How does a small helical protein hold on to a surface that is part oily and part charged? It has to cover exposed hydrocarbon while giving nearby polar groups partners to replace the water they lose. The target here is an IS110 family transposase from Methanothrix sp., possibly just one domain of it, and the binder is a 67-residue minibinder. All structures and outcomes are computed by modelling the complex and judging its interface, not measured.

Target sequence: MKRQENKACGADIHKRFLMACILSRDGSKVLNRFDMTVEGVLCFASWLKDNNCKKVAVESTGNYWHLVYQVLDDEFEFILGNAFKTRRHSGAKTDKRDAEWLAELCLNNQIEPLNDSS

Starting binder: QSPSEEEEERLEETYEKTLRIARRLRRRLRRLGPDGDPEEREQLRSIFDQAKRYARRLRRRLRRLRQ

Folding the sequences together gives this model.
Amino acid sequence: MKRQENKACGADIHKRFLMACILSRDGSKVLNRFDMTVEGVLCFASWLKDNNCKKVAVESTGNYWHLVYQVLDDEFEFILGNAFKTRRHSGAKTDKRDAEWLAELCLNNQIEPLNDSS
Amino acid sequence: QSPSEEEEERLEETYEKTLRIARRLRRRLRRLGPDGDPEEREQLRSIFDQAKRYARRLRRRLRRLRQ
């Protein structure tokens, strides 16, 4: 039928901010950074909608992803990824590159969700 | 629909979503009970308080737009 997943977002979540990348199938990408507050994550949600992006994969240290989950709610396809099992990108380990890698994996359906239950 | 009406509609949607977030967090805080993880309780309370403060700001902005 038709595809709605021409874009995917990867979000690398830290205590005070998240770094996000929306990657499109044509190779274009948009990066942004948001505060880890209710207001900041609502800005993140608006940014996703403005970019017509519904699929979001996140990686987080600890439990900081809960804020993002609560704010994004059921408007988005939220995937809490086990990115520690994924292939690392070459080059420097930066928040931007980590977010881009997550977006790439998400776009290609290569993220094994942690919240999958049997 | 005019640009002003679109802005009001978006702001109202954000306000209602912020209230929904606060409600959900209030329910989770109540369900944690006395045996709940204190770190989880503090995290949820912090998000709840933030949501309440932001909702007040959004309500004030809505009032200004409607006058």

The binder lays two helices against the site. Each trial makes one or more swaps in the current lead, which at first is the starting binder.

## Trial 1: Position 43

Binder Q43, on the second helix, hydrogen-bonds to the backbone of target N63. What happens when Q43F replaces its amide with a ring?

Predicted binding is unchanged, and the swap is not kept. The ring packs on target Y64 and L67, perhaps making up for the lost bond.

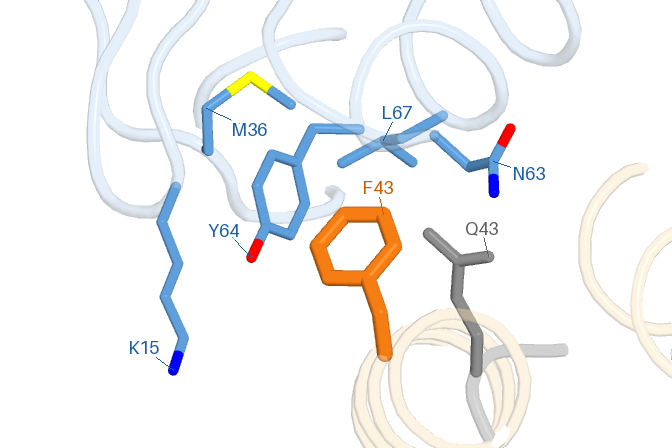
Q43F near target N63, Y64 and L67, with the old side chain gray, the new one orange and target residues blue. Here and below, any dashes link polar atoms that lie close in one sampled model; the text follows the consensus of the predictions, so the two can differ.

## Trial 2: Position 54

Binder Y54, also on the second helix, rests on target E39 and L42. How does Y54K fare beside that glutamate?

It is predicted to be very harmful and is dropped. No reliable pose emerges, so a nearby opposite charge apparently cannot replace the ring's packing.

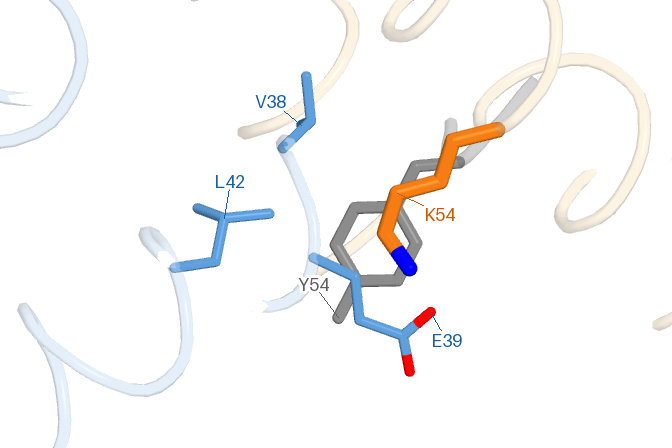
Y54K with target V38, E39 and L42.

## Trial 3: Position 50

Binder Q50 lies against target T37 and hydrogen-bonds to the backbone of V38. What does Q50F do here?

Predicted binding is sharply reduced, and Q50 stays. The model cannot place the binder with confidence; the rigid ring may be too bulky.

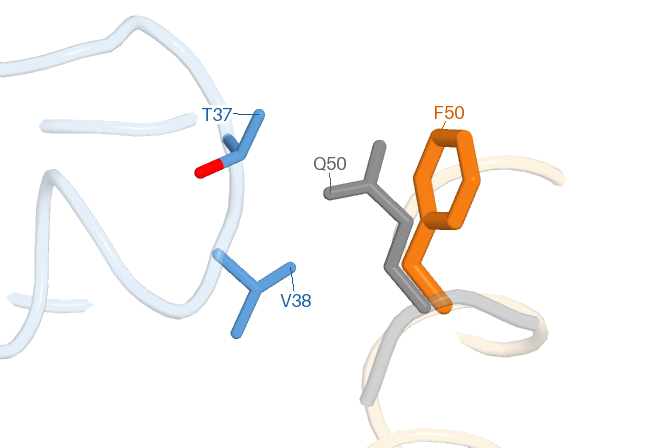
Q50F with target T37 and V38.

## Trial 4: Position 17

On the first helix, binder K17 touches target L42, bonds to the V71 backbone and forms a salt bridge with E75. How much does K17N matter?

The swap is predicted to be harmless, but is not adopted. Asparagine only grazes target L42 and K49, suggesting that the lysine's contacts are dispensable.

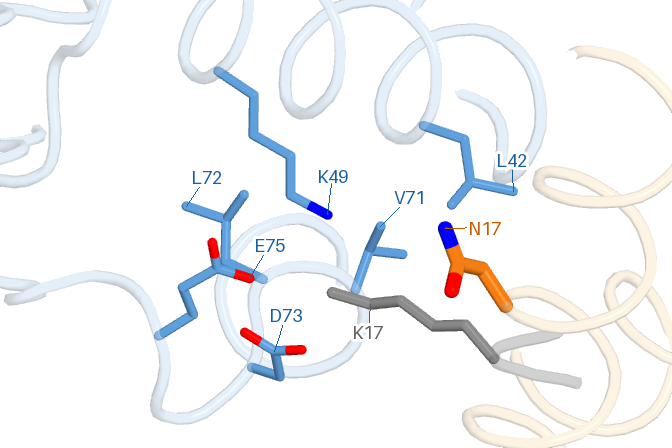
K17N with target L42, K49, V71 and E75.

## Trial 5: Position 47

Binder I47, on the second helix, packs against target L67. What follows when I47V removes one carbon?

Predicted binding is reduced, so isoleucine remains. Valine still reaches target L67, but binder K17 and R24 lose contacts with target L42 and Q70. The smaller side chain probably fills the space less well.

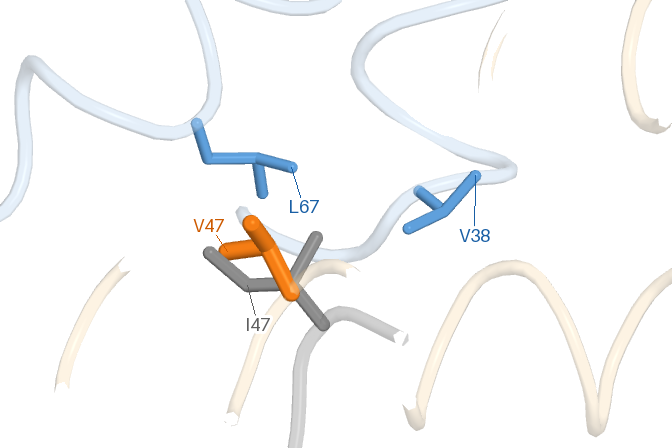
I47V with target V38 and L67.

## Trial 6: Position 14

Binder T14, on the first helix, just brushes target L42. What comes of the larger, oilier T14L?

Predicted binding is unchanged, and the current lead stands. Leucine makes the same faint contact, so this position seems peripheral.

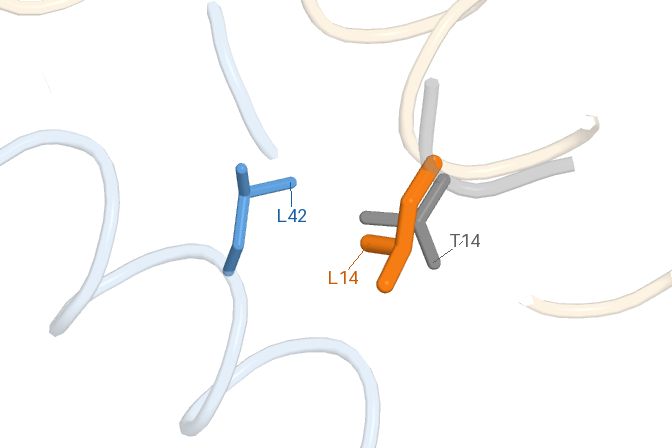
T14L with target L42.

## Trial 7: Positions 28, 43 and 54

Binder R28 skims target H66 and Q70, while Q43 bonds to target N63 and Y54 covers target E39 and L42. What is the net effect of R28I + Q43Y + Y54D?

The set is predicted to be harmless and is not kept. Binder I28 packs on target Q70, and Y43 on target N63 and Y64. Binder D54 sits near the like-charged target E39, and binder K17 and R57 lose their salt bridges. Gains may offset losses, but the swaps cannot be judged separately.

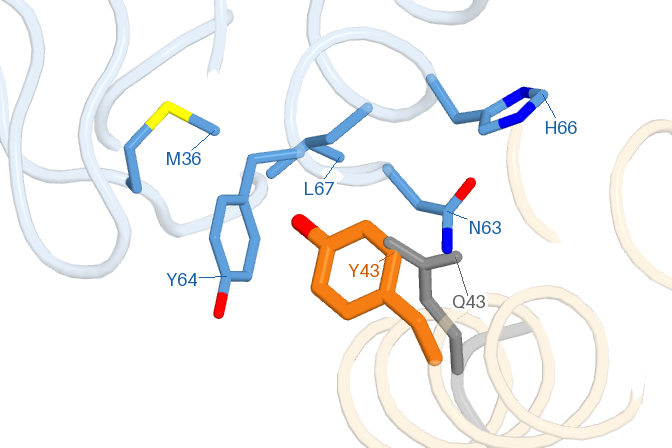
Q43Y with target N63, Y64, H66 and L67.

## Trial 8: Position 54

How does Y54M, hydrophobic but flexible, compare with the binder tyrosine lying on target E39 and L42?

It is predicted to be harmful and is discarded. Methionine touches both residues, though perhaps less snugly than a flat ring.

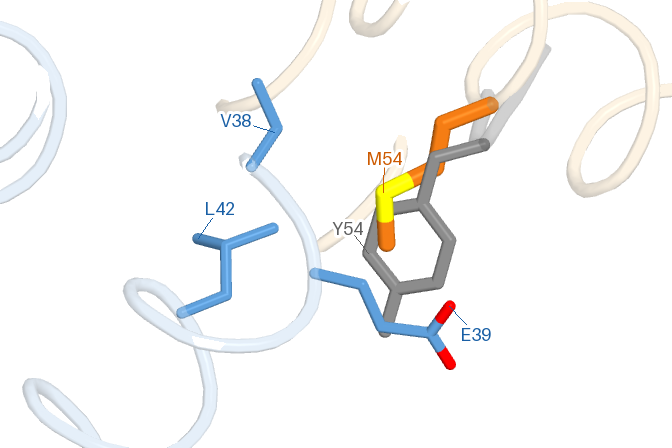
Y54M with target V38, E39 and L42.

## Trial 9: Position 54

Arginine has a flat tip and a positive charge. What does Y54R make of the binder tyrosine's place on target E39 and L42?

Predicted binding is greatly reduced, and the tyrosine stays. As with lysine, there is no trustworthy pose, which suggests that long, positive side chains suit this spot poorly.

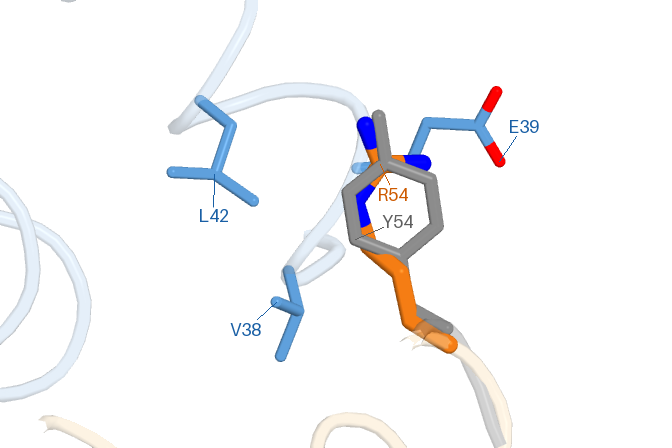
Y54R with target V38, E39 and L42.

## Trial 10: Positions 40, 54 and 65

Binder E40 and L65, on the second helix, make no lasting target contact, while Y54 covers target E39 and L42. How does E40L + Y54F + L65I turn out?

Predicted binding is improved, and this becomes the current lead. Binder L40 packs on target H66, F54 retains the tyrosine's partners, and I65 stays out of contact. Extra hydrophobic packing may help, but no single swap can take the credit.

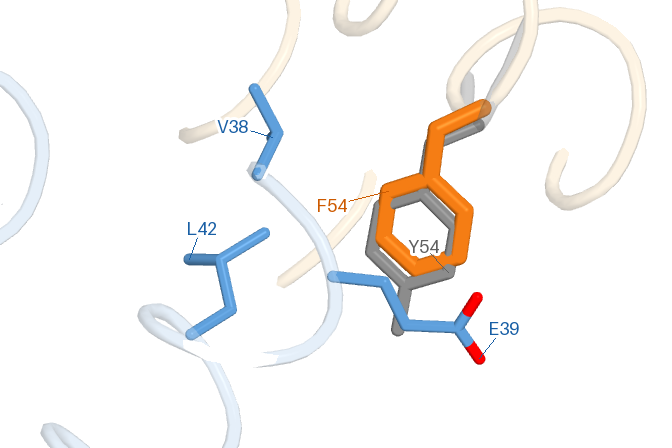
Y54F with target V38, E39 and L42.

## Trial 11: Position 47

What happens to binder I47's packing on target L67 with the unbranched I47M?

This swap is predicted to be harmless, though it is not taken up. Methionine keeps the contact, plausibly supplying the volume that valine lacks.

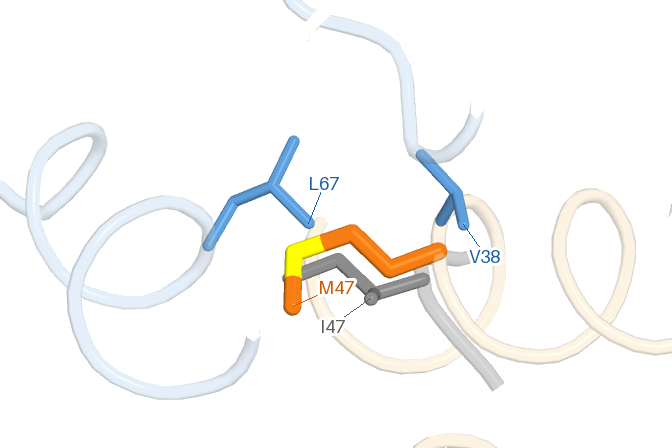
I47M with target V38 and L67.

## Trial 12: Position 50

In the current lead, binder Q50 packs on target T37 and V38 and bonds to the V38 backbone. What does Q50L change?

Predicted binding is unchanged, and glutamine is retained. Leucine hardly reaches target V38, which binder F54 now touches. The hydrogen bond looks optional, so phenylalanine's trouble here more likely comes from size or shape.

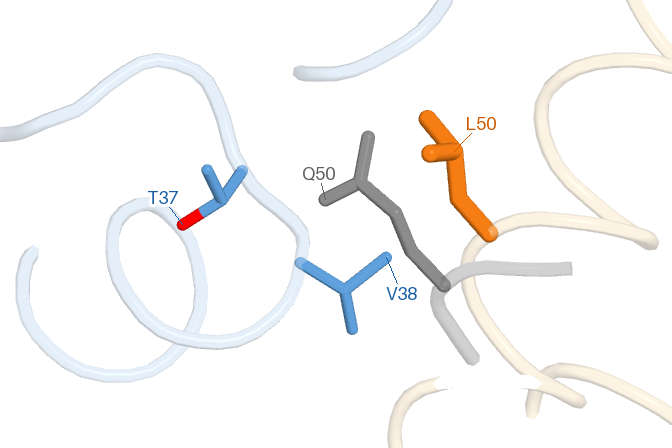
Q50L with target T37 and V38.

## Trial 13: Positions 13, 17 and 21

On the first helix, binder E13 has no stable contact, K17 meets target L42 and E75, and I21 rests on target V71. Where does E13L + K17R + I21F take the design?

The trio is predicted to be harmless and is not carried forward. The pose shifts: binder R17 bonds to target S46 and pairs with D50, though near the positive K49. Binder F21 covers target L42 and V71, and L13 grazes target D50. Contacts with target T37, N63 and Q70 are lost, possibly cancelling the gains.

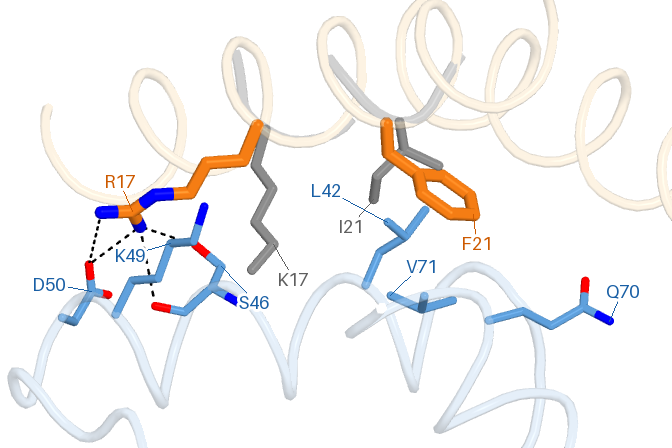
K17R + I21F, with the old binder laid onto the new pose, near target L42, S46, K49, D50 and V71.

## Trial 14: Position 21

Binder I21 leans on target V71. What is the effect of the smaller, more polar I21T?

Predicted binding is unchanged, and the current lead holds. Threonine also touches target V71, hinting that isoleucine's extra hydrocarbon contributes little.

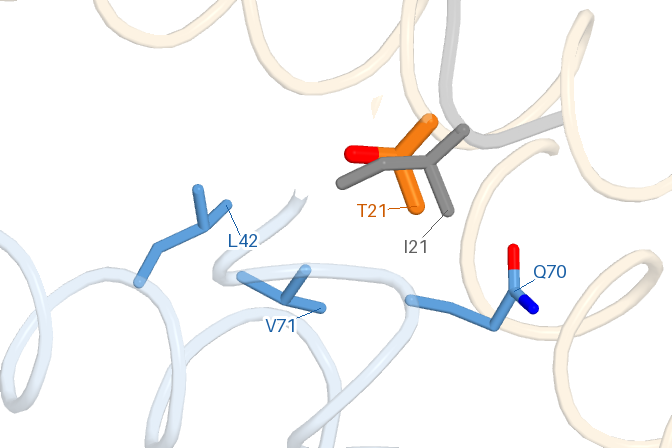
I21T with target L42, Q70 and V71.

## Trial 15: Position 54

Binder F54 now covers target E39 and L42. How does F54R play out in this setting?

It is predicted to be very harmful and is rejected. Arginine forms a salt bridge with target E39 but leaves L42, and binder Q50 slips off target T37. An exposed ion pair seems a poor trade for that packing.

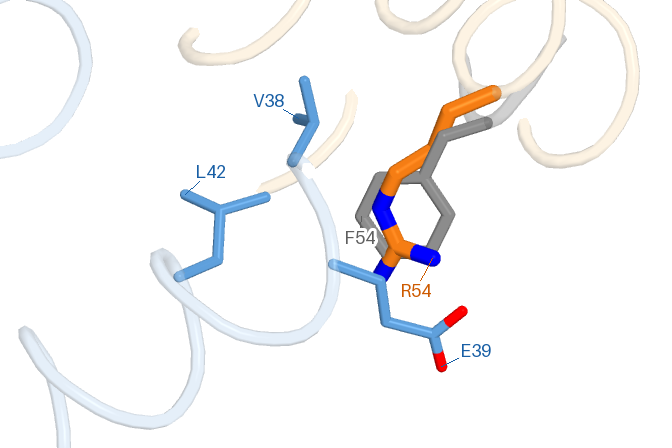
F54R with target V38, E39 and L42.

## Trial 16: Position 24

Binder R24, on the first helix, hydrogen-bonds to the side chain and backbone of target Q70, and packs and pairs with D73. What does the charge-preserving R24K do?

Predicted binding is improved, making this the current lead. Lysine keeps the contacts with target D73 but loses the bonds to Q70, so the contacts alone do not explain the gain.

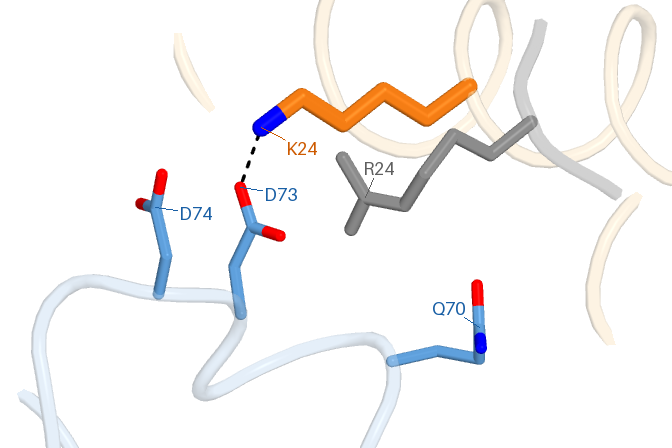
R24K with target Q70, D73 and D74.

## Trial 17: Position 21

Binder I21 still rests on target V71. What difference does its isomer make in I21L?

The swap is predicted to be helpful and joins the current lead. Leucine reaches target V38 and Q70 as well as V71. Binder K24 gains a bond to the target Q70 backbone and a salt bridge with D74, although binder L40 leaves target H66. Branching farther from the backbone probably gives a better fit.

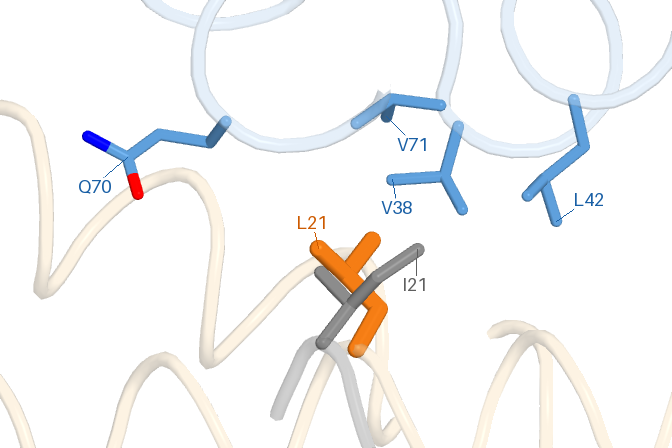
I21L with target V38, L42, Q70 and V71.

## Trial 18: Position 24

Binder K24 bonds to the backbone of target Q70 and pairs with D73 and D74. What results when K24E reverses its charge?

Predicted binding is strongly reduced, so lysine stays. Glutamate only brushes target Q70 and loses both salt bridges, probably repelled by the aspartates.

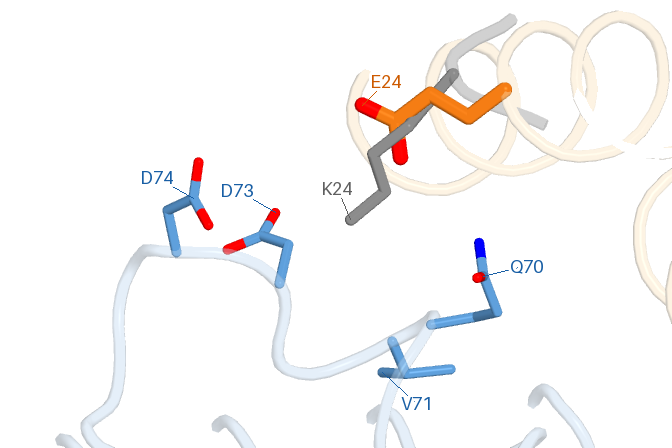
K24E with target Q70, V71, D73 and D74.

## Trial 19: Position 47

Binder I47 now packs on target H66, L67 and Q70. How does the isomer swap I47L fare?

It is predicted to be very harmful and is left out. Leucine holds only target L67, and binder R28 loses its links to target Q70 and D73. Shape evidently matters here as well as volume.

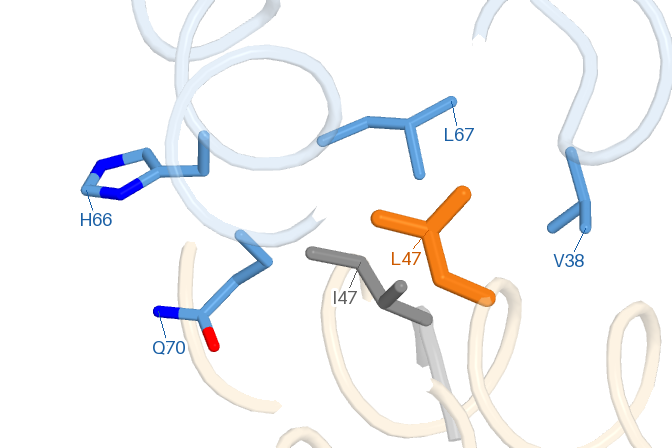
I47L with target V38, H66, L67 and Q70.

## What the target asks of a binder

The best design carries I21L + R24K + E40L + Y54F + L65I. Its predicted binding is greatly improved over the start, and its interface is modelled with confidence.

Final binder: QSPSEEEEERLEETYEKTLRLARKLRRRLRRLGPDGDPELREQLRSIFDQAKRFARRLRRRLRRIRQ

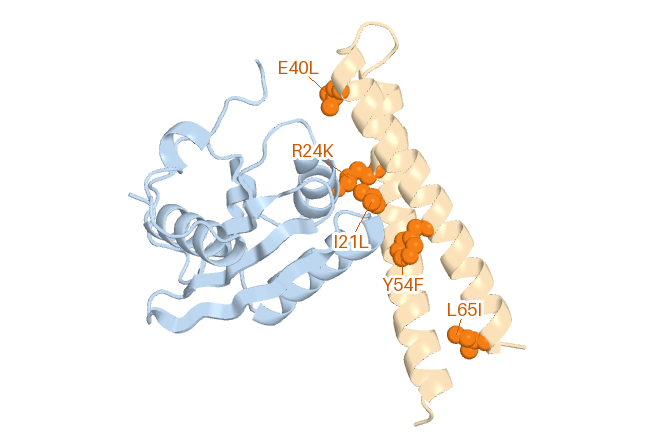
The final complex, with the target pale blue, the binder pale orange and side chains that differ from the start as orange spheres.

The predictions favor closely fitted hydrophobic side chains at three binder positions. Leucine at 21 spans target V38, Q70 and V71. Isoleucine at 47 fits against target H66, L67 and Q70; methionine is tolerated in an earlier lead, while valine and leucine are disfavored. An aromatic ring suits 54, beside target E39, where methionine does worse and lysine and arginine much worse. Aspartate there passes only in a combined trial.

Facing target D73 and D74, the predictions favor positive charge, with lysine at binder position 24 and R28 alongside it in the final model. Binder positions 14, 17 and 43 are more forgiving, and 50 accepts glutamine or leucine. The modelled results argue most strongly against an acid at 24, leucine at 47, phenylalanine at 50 and a positive charge at 54.